# Side-chain swaps in a nanobody against a DUF3168 domain-containing protein

The target, a DUF3168 domain-containing protein: MAELIVPKPSVALAVQALIAGLPQTGLTGVFVSSKKPGTATGHRILPGKFIRVTRLNPGGMLNRVTDQAHLLFECWDDSGEGEKLANAARGVLRAASGQTIAGGFVRCAGDDNGPVEFPDPDVPSHDRYQFTVDLLISTN

The starting nanobody: EVQLVESGGGLVQPGRSLTLSCAASGFTFDDYIMGWYRQAPGKQRELVAAIYGSSTYYADSVKGRFTISRDNAKNSIYLQMNSLRPEDTALYYCAADDDDRDKLYWGQGTQVTVSS

Backbone model:
């Protein structure tokens, strides 16, 4: 009987990669989440530097142990430095290749697109830059 | 019902420390962004710190002095406040961010007074 193989959560892996890696780029105080930041109306929590990680593809398993995750990164910054934040995050994700993060081995981090500015009308106090990355993630 | 109950406030001398606690009930604690706000007399309520999972945020005025933490087993968040200054005097509120209803839940607040 073949042992059950459970894929590692790609979003959680990317969140942990950013939390660990962004300080090494000189950026601290970046809030990383799978949830959208609050609104400027003050009805929700709205950190000054915020990254949301979202998985865009519903599937992506290349074989029984490898997941190909197409991830979107939305980067909000309240000081006009959103592109700098997005580029730092891109660098962290590209450097993840060959590392084990959150129990998943990142075989490849590639095919990134962006960053591109897409203002968020719900968060007018922040600029927003977006990019995407493909991660190939293996379980042990 | 959602309830947030702060505790740990008090009167302290400058340079001393306090730890604030917030006990939460009535919701699935792990799913919420949680935060601490403060409101000084005559000022607007401001975000001091926020936490979701292992990700944290701090306002520039408190970076390096305050630490937010979370204990999901106790449905609680904490704010460790070190090197307190008179400017930190405020009513401190715990907040929970309800993404689905586009609103914050608030506690009643706990007073922190820093004076000689």
């Amino acid at each position: 009987m073949a042992e059950l193989i459970v894929p590692k959560p790609s979003v959680a892996l990317a969140v942990q990669a950013l939390i660990a890696g962004l300080p090494q780029t000189g950026l601290t105080g970046v809030f990383v989440s799978s949830k959208k930041p609050g609104t400027a109306t003050g009805h929700r929590i709205l950190p000054g530097k915020f990254i949301r990680v979202t998985r865009l593809n519903p599937g992506g398993m290349l074989n029984r142990v490898t997941d190909q995750a197409h991830l979107l990164f939305e980067c909000w910054d309240d000081s006009g430095e959103g592109e700098k934040l997005a580029n730092a995050a891109r660098g962290v994700l590209r450097a993840a290749s060959g590392q084990t993060i959150a129990g998943g081995f990142v075989r490849c981090a590639g095919d990134d697109n962006g960053p591109v500015e897409f203002p968020d009308p719900d968060v007018p106090s922040h600029d927003r830059y977006q990019f995407t990355v493909d991660l190939l993630i293996s379980t042990n | 019902e959602v309830q947030l109950v702060e505790s740990g406030g008090g009167l302290v001398q400058p340079g001393r420390s306090l730890t604030l606690s917030c006990a939460a009930s009535g919701f699935t604690f792990d799913d919420y962004i949680m935060g601490w706000y403060r409101q000084a007399p005559g000022k607007q309520r401001e975000l001091v710190a926020a936490i979701y999972g292992s990700s944290t945020y701090y306002a520039d005025s408190v970076k390096g002095r305050f630490t937010i933490s979370r204990d999901n087993a106790k449905n609680s968040i904490y704010l460790q406040m070190n090197s307190l200054r008179p400017e930190d005097t405020a009513l401190y509120y715990c907040a929970a961010d309800d993404d689905d209803r586009d609103k914050l839940y608030w506690g009643q607040g706990t007073q922190v007074t820093v004076s000689s």

The site centers on a target strand, Phe31 to Ser33, and loops carrying Lys35 and His43 to Pro47, with Gln16 and Ile19 on a neighboring helix. Target Phe31 and Ile45 offer hydrophobic surface, while Lys35 and Arg44 offer positive charge.

Numbering is sequential along each chain and follows no antibody scheme. All structures and binding effects here are computed predictions, not experimental findings.

## Trial 1: F29V and I33T

In CDR1, Phe29 has no stable target contact, while Ile33 rests against target Phe31, Lys35 and Ile45. After these swaps, the binder is predicted to hold on more tightly than the starting design, and it becomes the running best.

Val29 also stays off the target. Thr33 keeps target Phe31 and Ile45 but leaves Lys35. A smaller, more polar residue may suit this border between hydrophobic and charged surface, though neither swap is isolated.

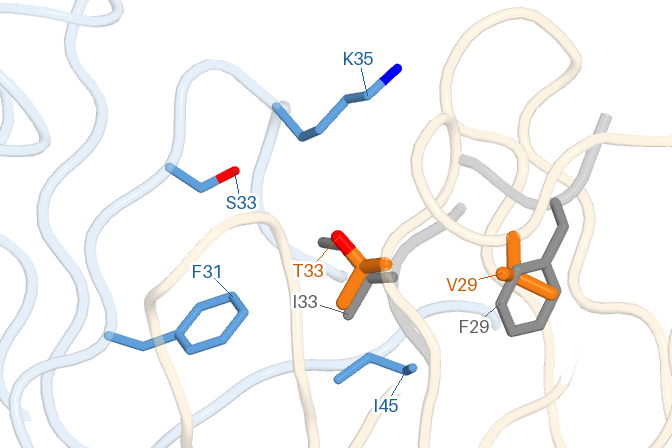
I33T and F29V with target Phe31, Lys35 and Ile45; old side chains are gray, new ones orange and target residues blue. Only one of the repeated predictions is pictured each time, with dashes for its possible hydrogen bonds; a bond that most other predictions lack is treated as absent in the text.

## Trial 2: T33M, S54I and S55A

Binder Thr33 touches target Phe31 and Ile45. In CDR2, Ser54 hydrogen-bonds to target Gln16, and Ser55 to the backbone of target Val32. Per the model, these swaps probably lower affinity sharply, so they are dropped.

No reliable binding pose emerges. Alanine lacks the hydroxyl for that backbone bond, and the two larger residues may crowd the site.

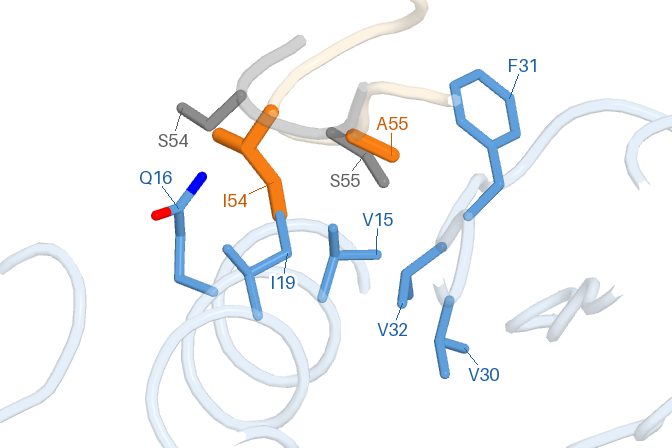
S55A and S54I, overlaid on the earlier pose, with target Gln16, Ile19, Phe31 and Val32.

## Trial 3: G53N and S54G

Gly53 in CDR2 has no lasting contact, and its neighbor Ser54 bonds to target Gln16. Under these swaps, predicted binding is about the same, and the running best stays.

Both new residues graze target Ile19. The serine's hydrogen bond appears dispensable, or else something offsets its loss.

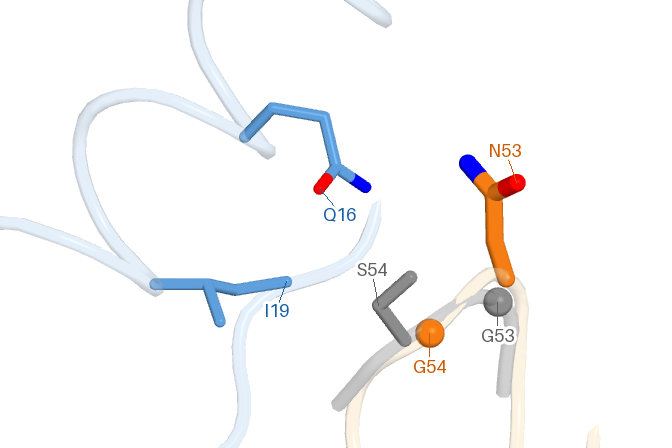
S54G and G53N with target Gln16 and Ile19.

## Trial 4: I51Y and Y52F

In CDR2, Ile51 brushes target Phe31, while Tyr52 lies across target Phe31, Ser33 and Lys35. With these swaps, the modelled binder may well bind far less avidly, and the pair is set aside.

The complex cannot be placed with confidence. Phenylalanine preserves the ring and Ile51 contributes little direct contact, so the contacts do not explain a loss this large.

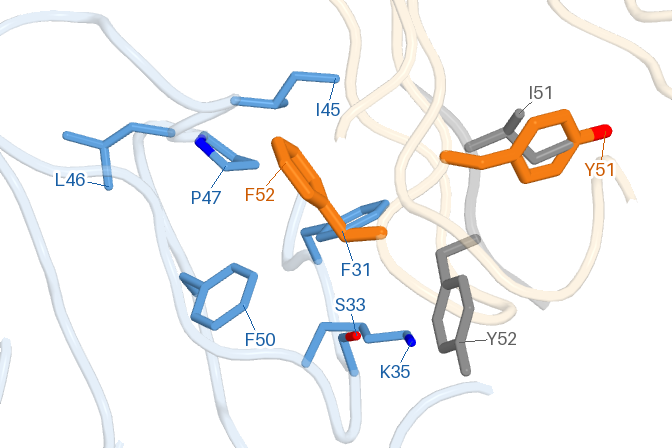
Y52F and I51Y, overlaid on the earlier pose, with target Phe31, Ser33 and Lys35.

## Trial 5: Y52L, Y57R and L104F

Binder Tyr52 and Tyr57 share target Phe31, with Tyr57 also reaching target Pro47. Leu104 in CDR3 lies along target His43, Arg44 and Ile45. After these swaps, the binder is expected to hold on much more loosely than the running best, which stands.

The new contacts are uncertain. Removing both rings from target Phe31 is one plausible cost, and bringing arginine to a positive site is another.

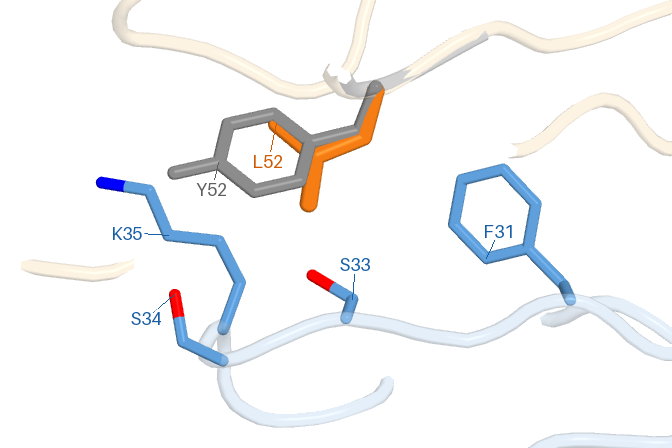
Y52L, overlaid on the earlier pose, with target Phe31, Ser33 and Lys35.

## Trial 6: Y57I, D98Q and K103N

Binder Tyr57 covers target Phe31 and Pro47. In CDR3, Asp98 skims target Arg44, and Lys103 skims target His43 and Arg44. The model says this set probably cuts affinity steeply, so it is discarded.

No dependable pose results. Position 57 has the most contact to lose, and branched isoleucine may replace a flat ring poorly, but the other swaps could contribute.

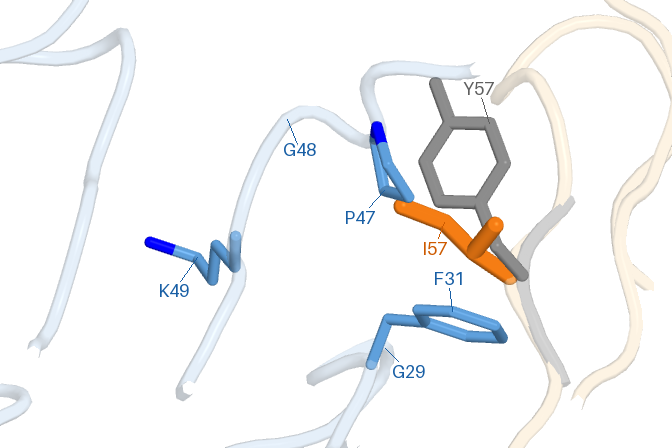
Y57I, overlaid on the earlier pose, with target Phe31 and Pro47.

## Trial 7: Y52F, Y57A and D99S

Both binder tyrosines touch target Phe31. In the running best, Asp99 of CDR3 forms a salt bridge with target Lys35 and bonds to the backbone of target Lys36. Under these swaps, computed binding is far worse, and none is kept.

The binder's placement is unresolved. Alanine removes a ring and serine a complementary charge, both likelier costs than the conservative Y52F.

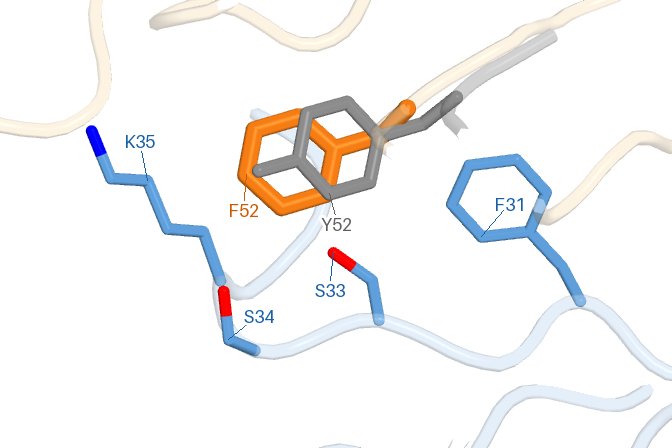
Y52F with target Phe31, Ser33 and Lys35.

## Trial 8: I51L, D98I and K103D

These binder residues make only glancing contacts: Ile51 with target Phe31, Asp98 with target Arg44, and Lys103 with target His43 and Arg44. With the swaps, predicted binding may well be much less avid, so the running best remains.

There is no trustworthy pose to inspect. Such light contacts do not explain the drop, although changing two charges could reshape CDR3.

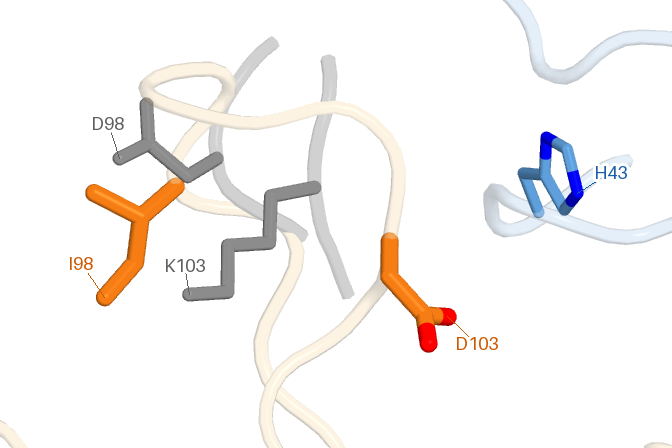
K103D and D98I, overlaid on the earlier pose, with target His43.

## Trial 9: T33I, Y52F and S54G

Binder Thr33 meets target Phe31 and Ile45, Tyr52 spans target Phe31, Ser33 and Lys35, and Ser54 bonds to target Gln16. After these swaps, the binder is predicted to hold on more loosely, and the variant is dropped.

Ile33 regains target Lys35, Phe52 keeps the ring's partners, and Gly54 grazes target Ile19. Framework Tyr37 gains a hydrogen bond to the backbone of target Arg44, so added contacts need not mean improvement. Together with trial 1, this suggests that position 33 prefers threonine.

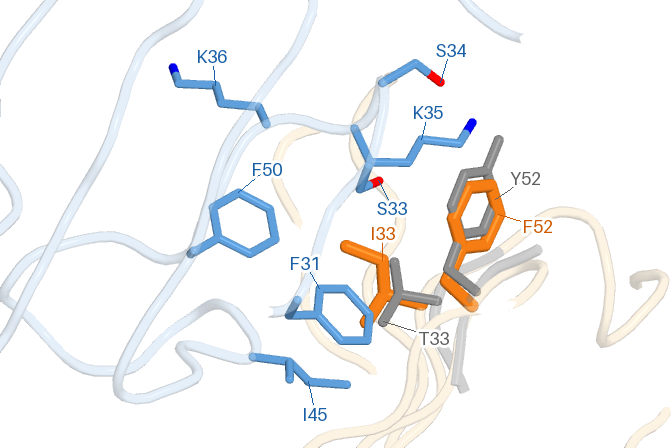
T33I and Y52F with target Phe31, Ser33, Lys35 and Ile45.

## Trial 10: A50V and S55Y

Ala50 in CDR2 lightly touches target Phe31 and Ile45. Binder Ser55 nestles against target Ile19, Phe31 and Val32, bonding to the valine's backbone. Per the model, the pair probably lowers affinity greatly, and it is not retained.

No clear pose forms. Both swaps add bulk around target Phe31, where room may be scarce, and tyrosine's distant hydroxyl is unlikely to reproduce the serine's bond.

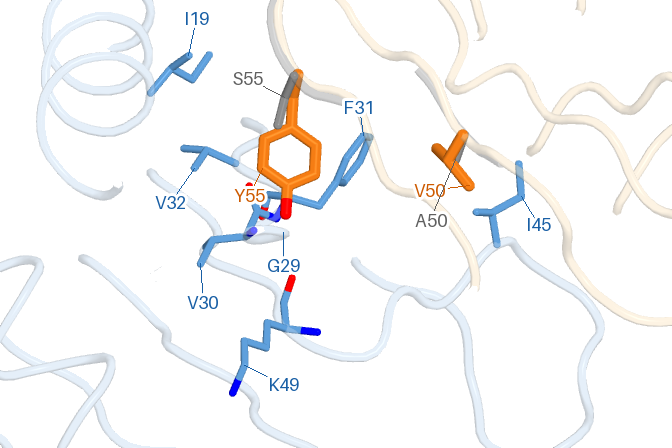
S55Y and A50V, overlaid on the earlier pose, with target Ile19, Phe31, Val32 and Ile45.

## Trial 11: T28S and Y52F

Thr28 in CDR1 makes no persistent contact, while binder Tyr52 touches target Phe31, Ser33 and Lys35. Under these swaps, modelled binding is essentially unaffected, leaving the running best in place.

Ser28 stays clear, and Phe52 holds target Phe31 and Lys35 without Ser33. The ring therefore seems to matter more than its hydroxyl.

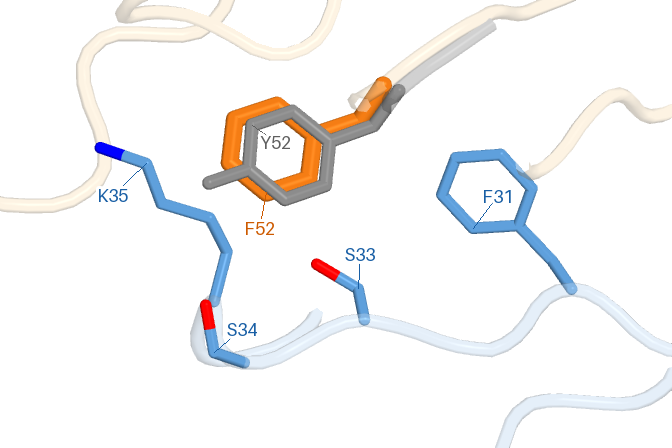
Y52F with target Phe31, Ser33 and Lys35.

## Trial 12: Y52D and D97M

Binder Tyr52 covers the target strand. Asp97 in CDR3 forms a salt bridge with target Arg44 and bonds to the backbone of target Ile45. With these swaps, the binder may well bind far less avidly, by prediction, and both are discarded.

The model settles on no pose. Aspartate puts charge beside a hydrophobic ring, while methionine can make neither of Asp97's polar links well. Either might be enough.

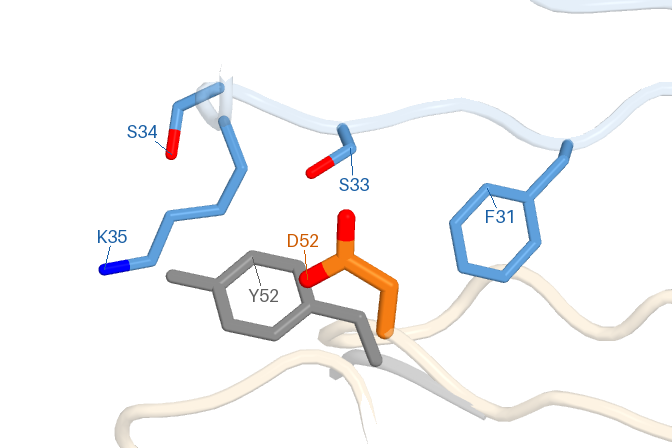
Y52D, overlaid on the earlier pose, with target Phe31, Ser33 and Lys35.

## Trial 13: S55D and L104V

Binder Ser55 bonds to the backbone of target Val32, and Leu104 leans on target His43, Arg44 and Ile45. After these swaps, the expected grip is much looser, so the running best is unchanged.

No convincing complex appears. Burying a carboxylate against the strand could be costly, and the shorter valine may fall short of the target loop.

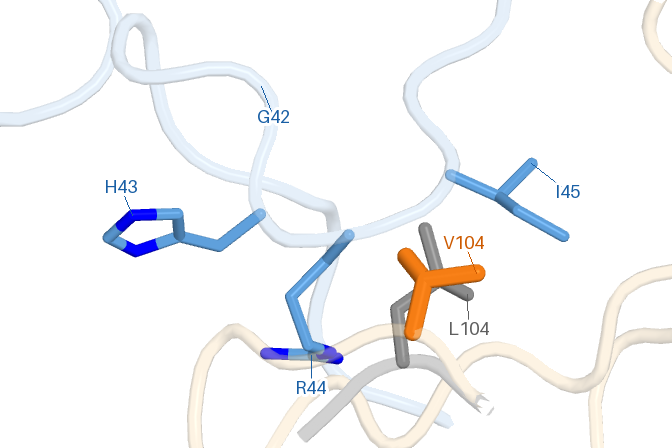
L104V, overlaid on the earlier pose, with target His43, Arg44 and Ile45.

## Trial 14: Y52R, Y57H and D98Y

Binder Tyr52 and Tyr57 both contact target Phe31, while Asp98 just reaches target Arg44. According to the model, the trio probably reduces affinity severely, and it is set aside.

The resulting geometry is unreliable. Arginine may be repelled by target Lys35, and histidine offers less hydrophobic surface, but the effects cannot be separated.

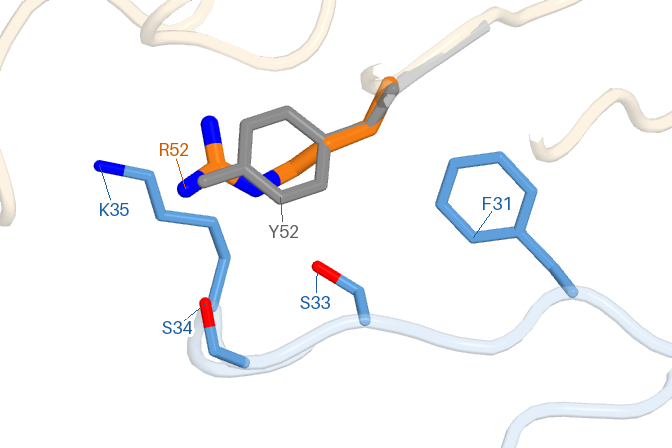
Y52R, overlaid on the earlier pose, with target Phe31, Ser33 and Lys35.

## Trial 15: D30S, Y52F and S54G

Asp30 in CDR1 has no regular target partner. Binder Tyr52 rests on target Phe31, Ser33 and Lys35, and Ser54 bonds to target Gln16. Under these swaps, predicted binding is better, and all three enter the running best.

Ser30 stays off the target, Phe52 retains the ring's contacts, and Gly54 brushes target Ile19. Binder Ser55 loses its packing with target Ile19, as Leu104 does with target His43. These contacts do not explain the gain. Trial 9 shares Y52F and S54G, so the difference points to position 30, position 33 or both.

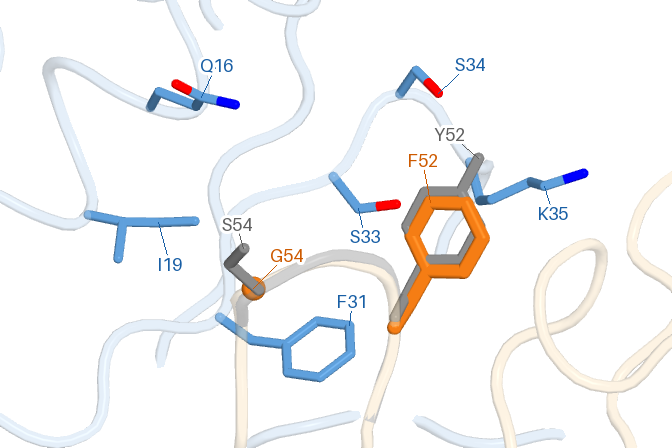
Y52F and S54G with target Gln16, Ile19, Phe31 and Lys35.

## Trial 16: I51Y, G53N and D100E

Binder Ile51 grazes target Phe31, while Gly53 and the CDR3 residue Asp100 have no consistent contacts. With these swaps, the modelled binder may well bind more avidly, and it becomes the running best.

Tyr51 still only grazes, and Glu100 remains free. Asn53 gains a backbone hydrogen bond with target Gln16, which may help, although binder Asp99 loses its salt bridge to target Lys35. Tyr51 and Phe52 are also the pair from trial 4, so their effect appears to depend on the surrounding sequence, perhaps through the shape of CDR2.

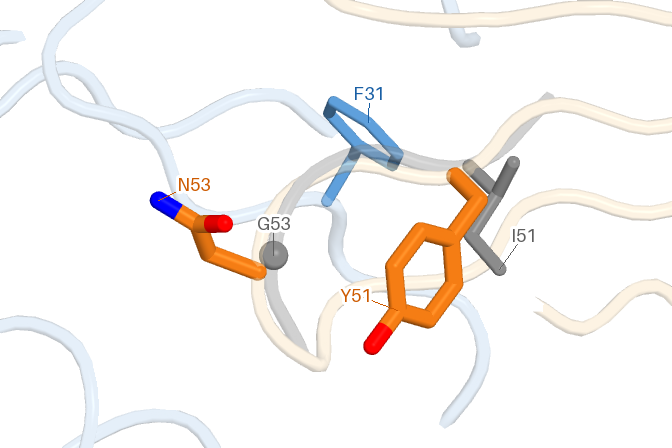
G53N and I51Y with target Phe31.

## Trial 17: F52W, S55Y and D97G

Binder Phe52 and Ser55 sit on the target strand, and Asp97 grips target Arg44 and Ile45. After these swaps, the binder is predicted to hold on far more loosely, so they are dropped.

No credible pose remains. Two larger rings may overfill the space around target Phe31, while glycine gives up a salt bridge and a hydrogen bond.

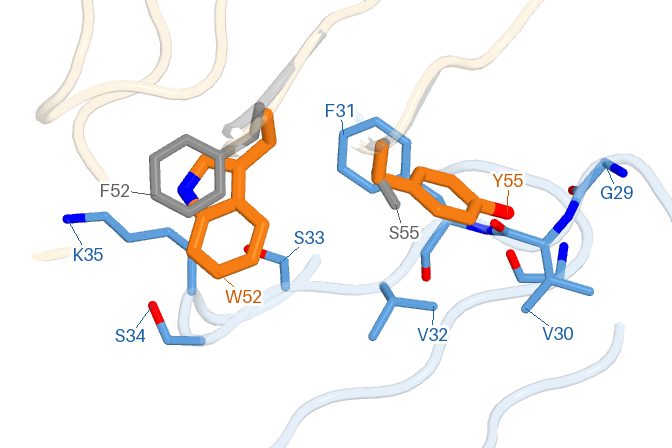
F52W and S55Y, overlaid on the earlier pose, with target Phe31, Val32, Ser33 and Lys35.

## Trial 18: F52D and G54S

Binder Phe52 contacts target Phe31, Ser33 and Lys35, and Gly54 skims target Ile19. Per the model, these swaps probably lower affinity drastically, and the running best stands.

The pose is again uncertain. Since earlier designs accommodate Ser54, replacing the ring with a charge is the likelier cause.

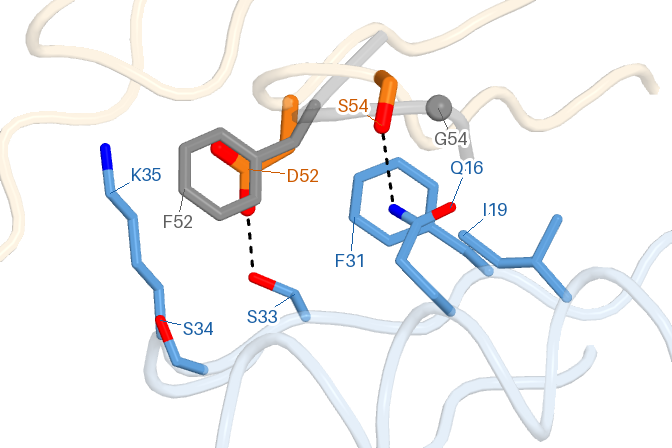
F52D and G54S with target Gln16, Ile19, Phe31 and Lys35.

## The overall best design and what the target wants

The overall best comes from trial 16: EVQLVESGGGLVQPGRSLTLSCAASGFTVSDYTMGWYRQAPGKQRELVAAYFNGSTYYADSVKGRFTISRDNAKNSIYLQMNSLRPEDTALYYCAADDDERDKLYWGQGTQVTVSS

It carries F29V, D30S, I33T, I51Y, Y52F, G53N, S54G and D100E. It is predicted to bind far better than the start, with a confidently modelled interface.

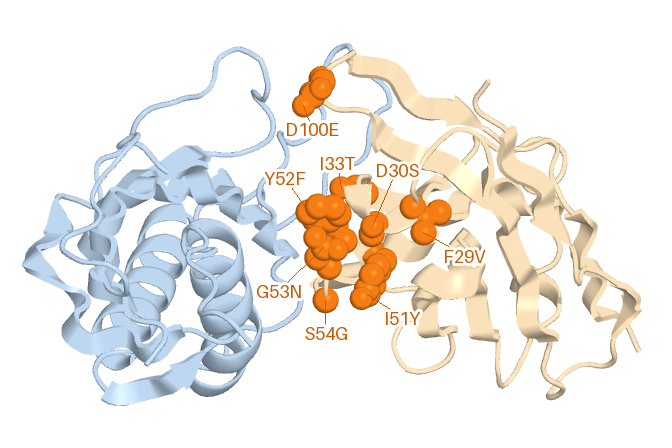
The whole final complex, with the target pale blue, the binder pale orange and side chains that differ from the start as orange spheres.

The predictions favor a close fit around target Phe31 and Ile45. The binder supplies compact Thr33 and Ala50, framework Tyr37 and Leu47, and phenylalanine or tyrosine at 52, with Tyr57 against target Pro47. Binder Ser55 provides a small hydroxyl for the backbone of target Val32, while positions 53 and 54 accept asparagine and glycine beside the helix.

At the positive loops, the predictions favor an acidic CDR3. Binder Asp97 and Asp102 pair with target Arg44, Leu104 lies against that arginine, and Asp99 bonds to the backbone of target Lys36.

They disfavor charged or aliphatic residues at binder position 52, replacing Tyr57, bulk or charge at 55, and removing the acids at 97 to 99. Every trial combines swaps, so treat these preferences as inferences that may shift with the neighboring sequence.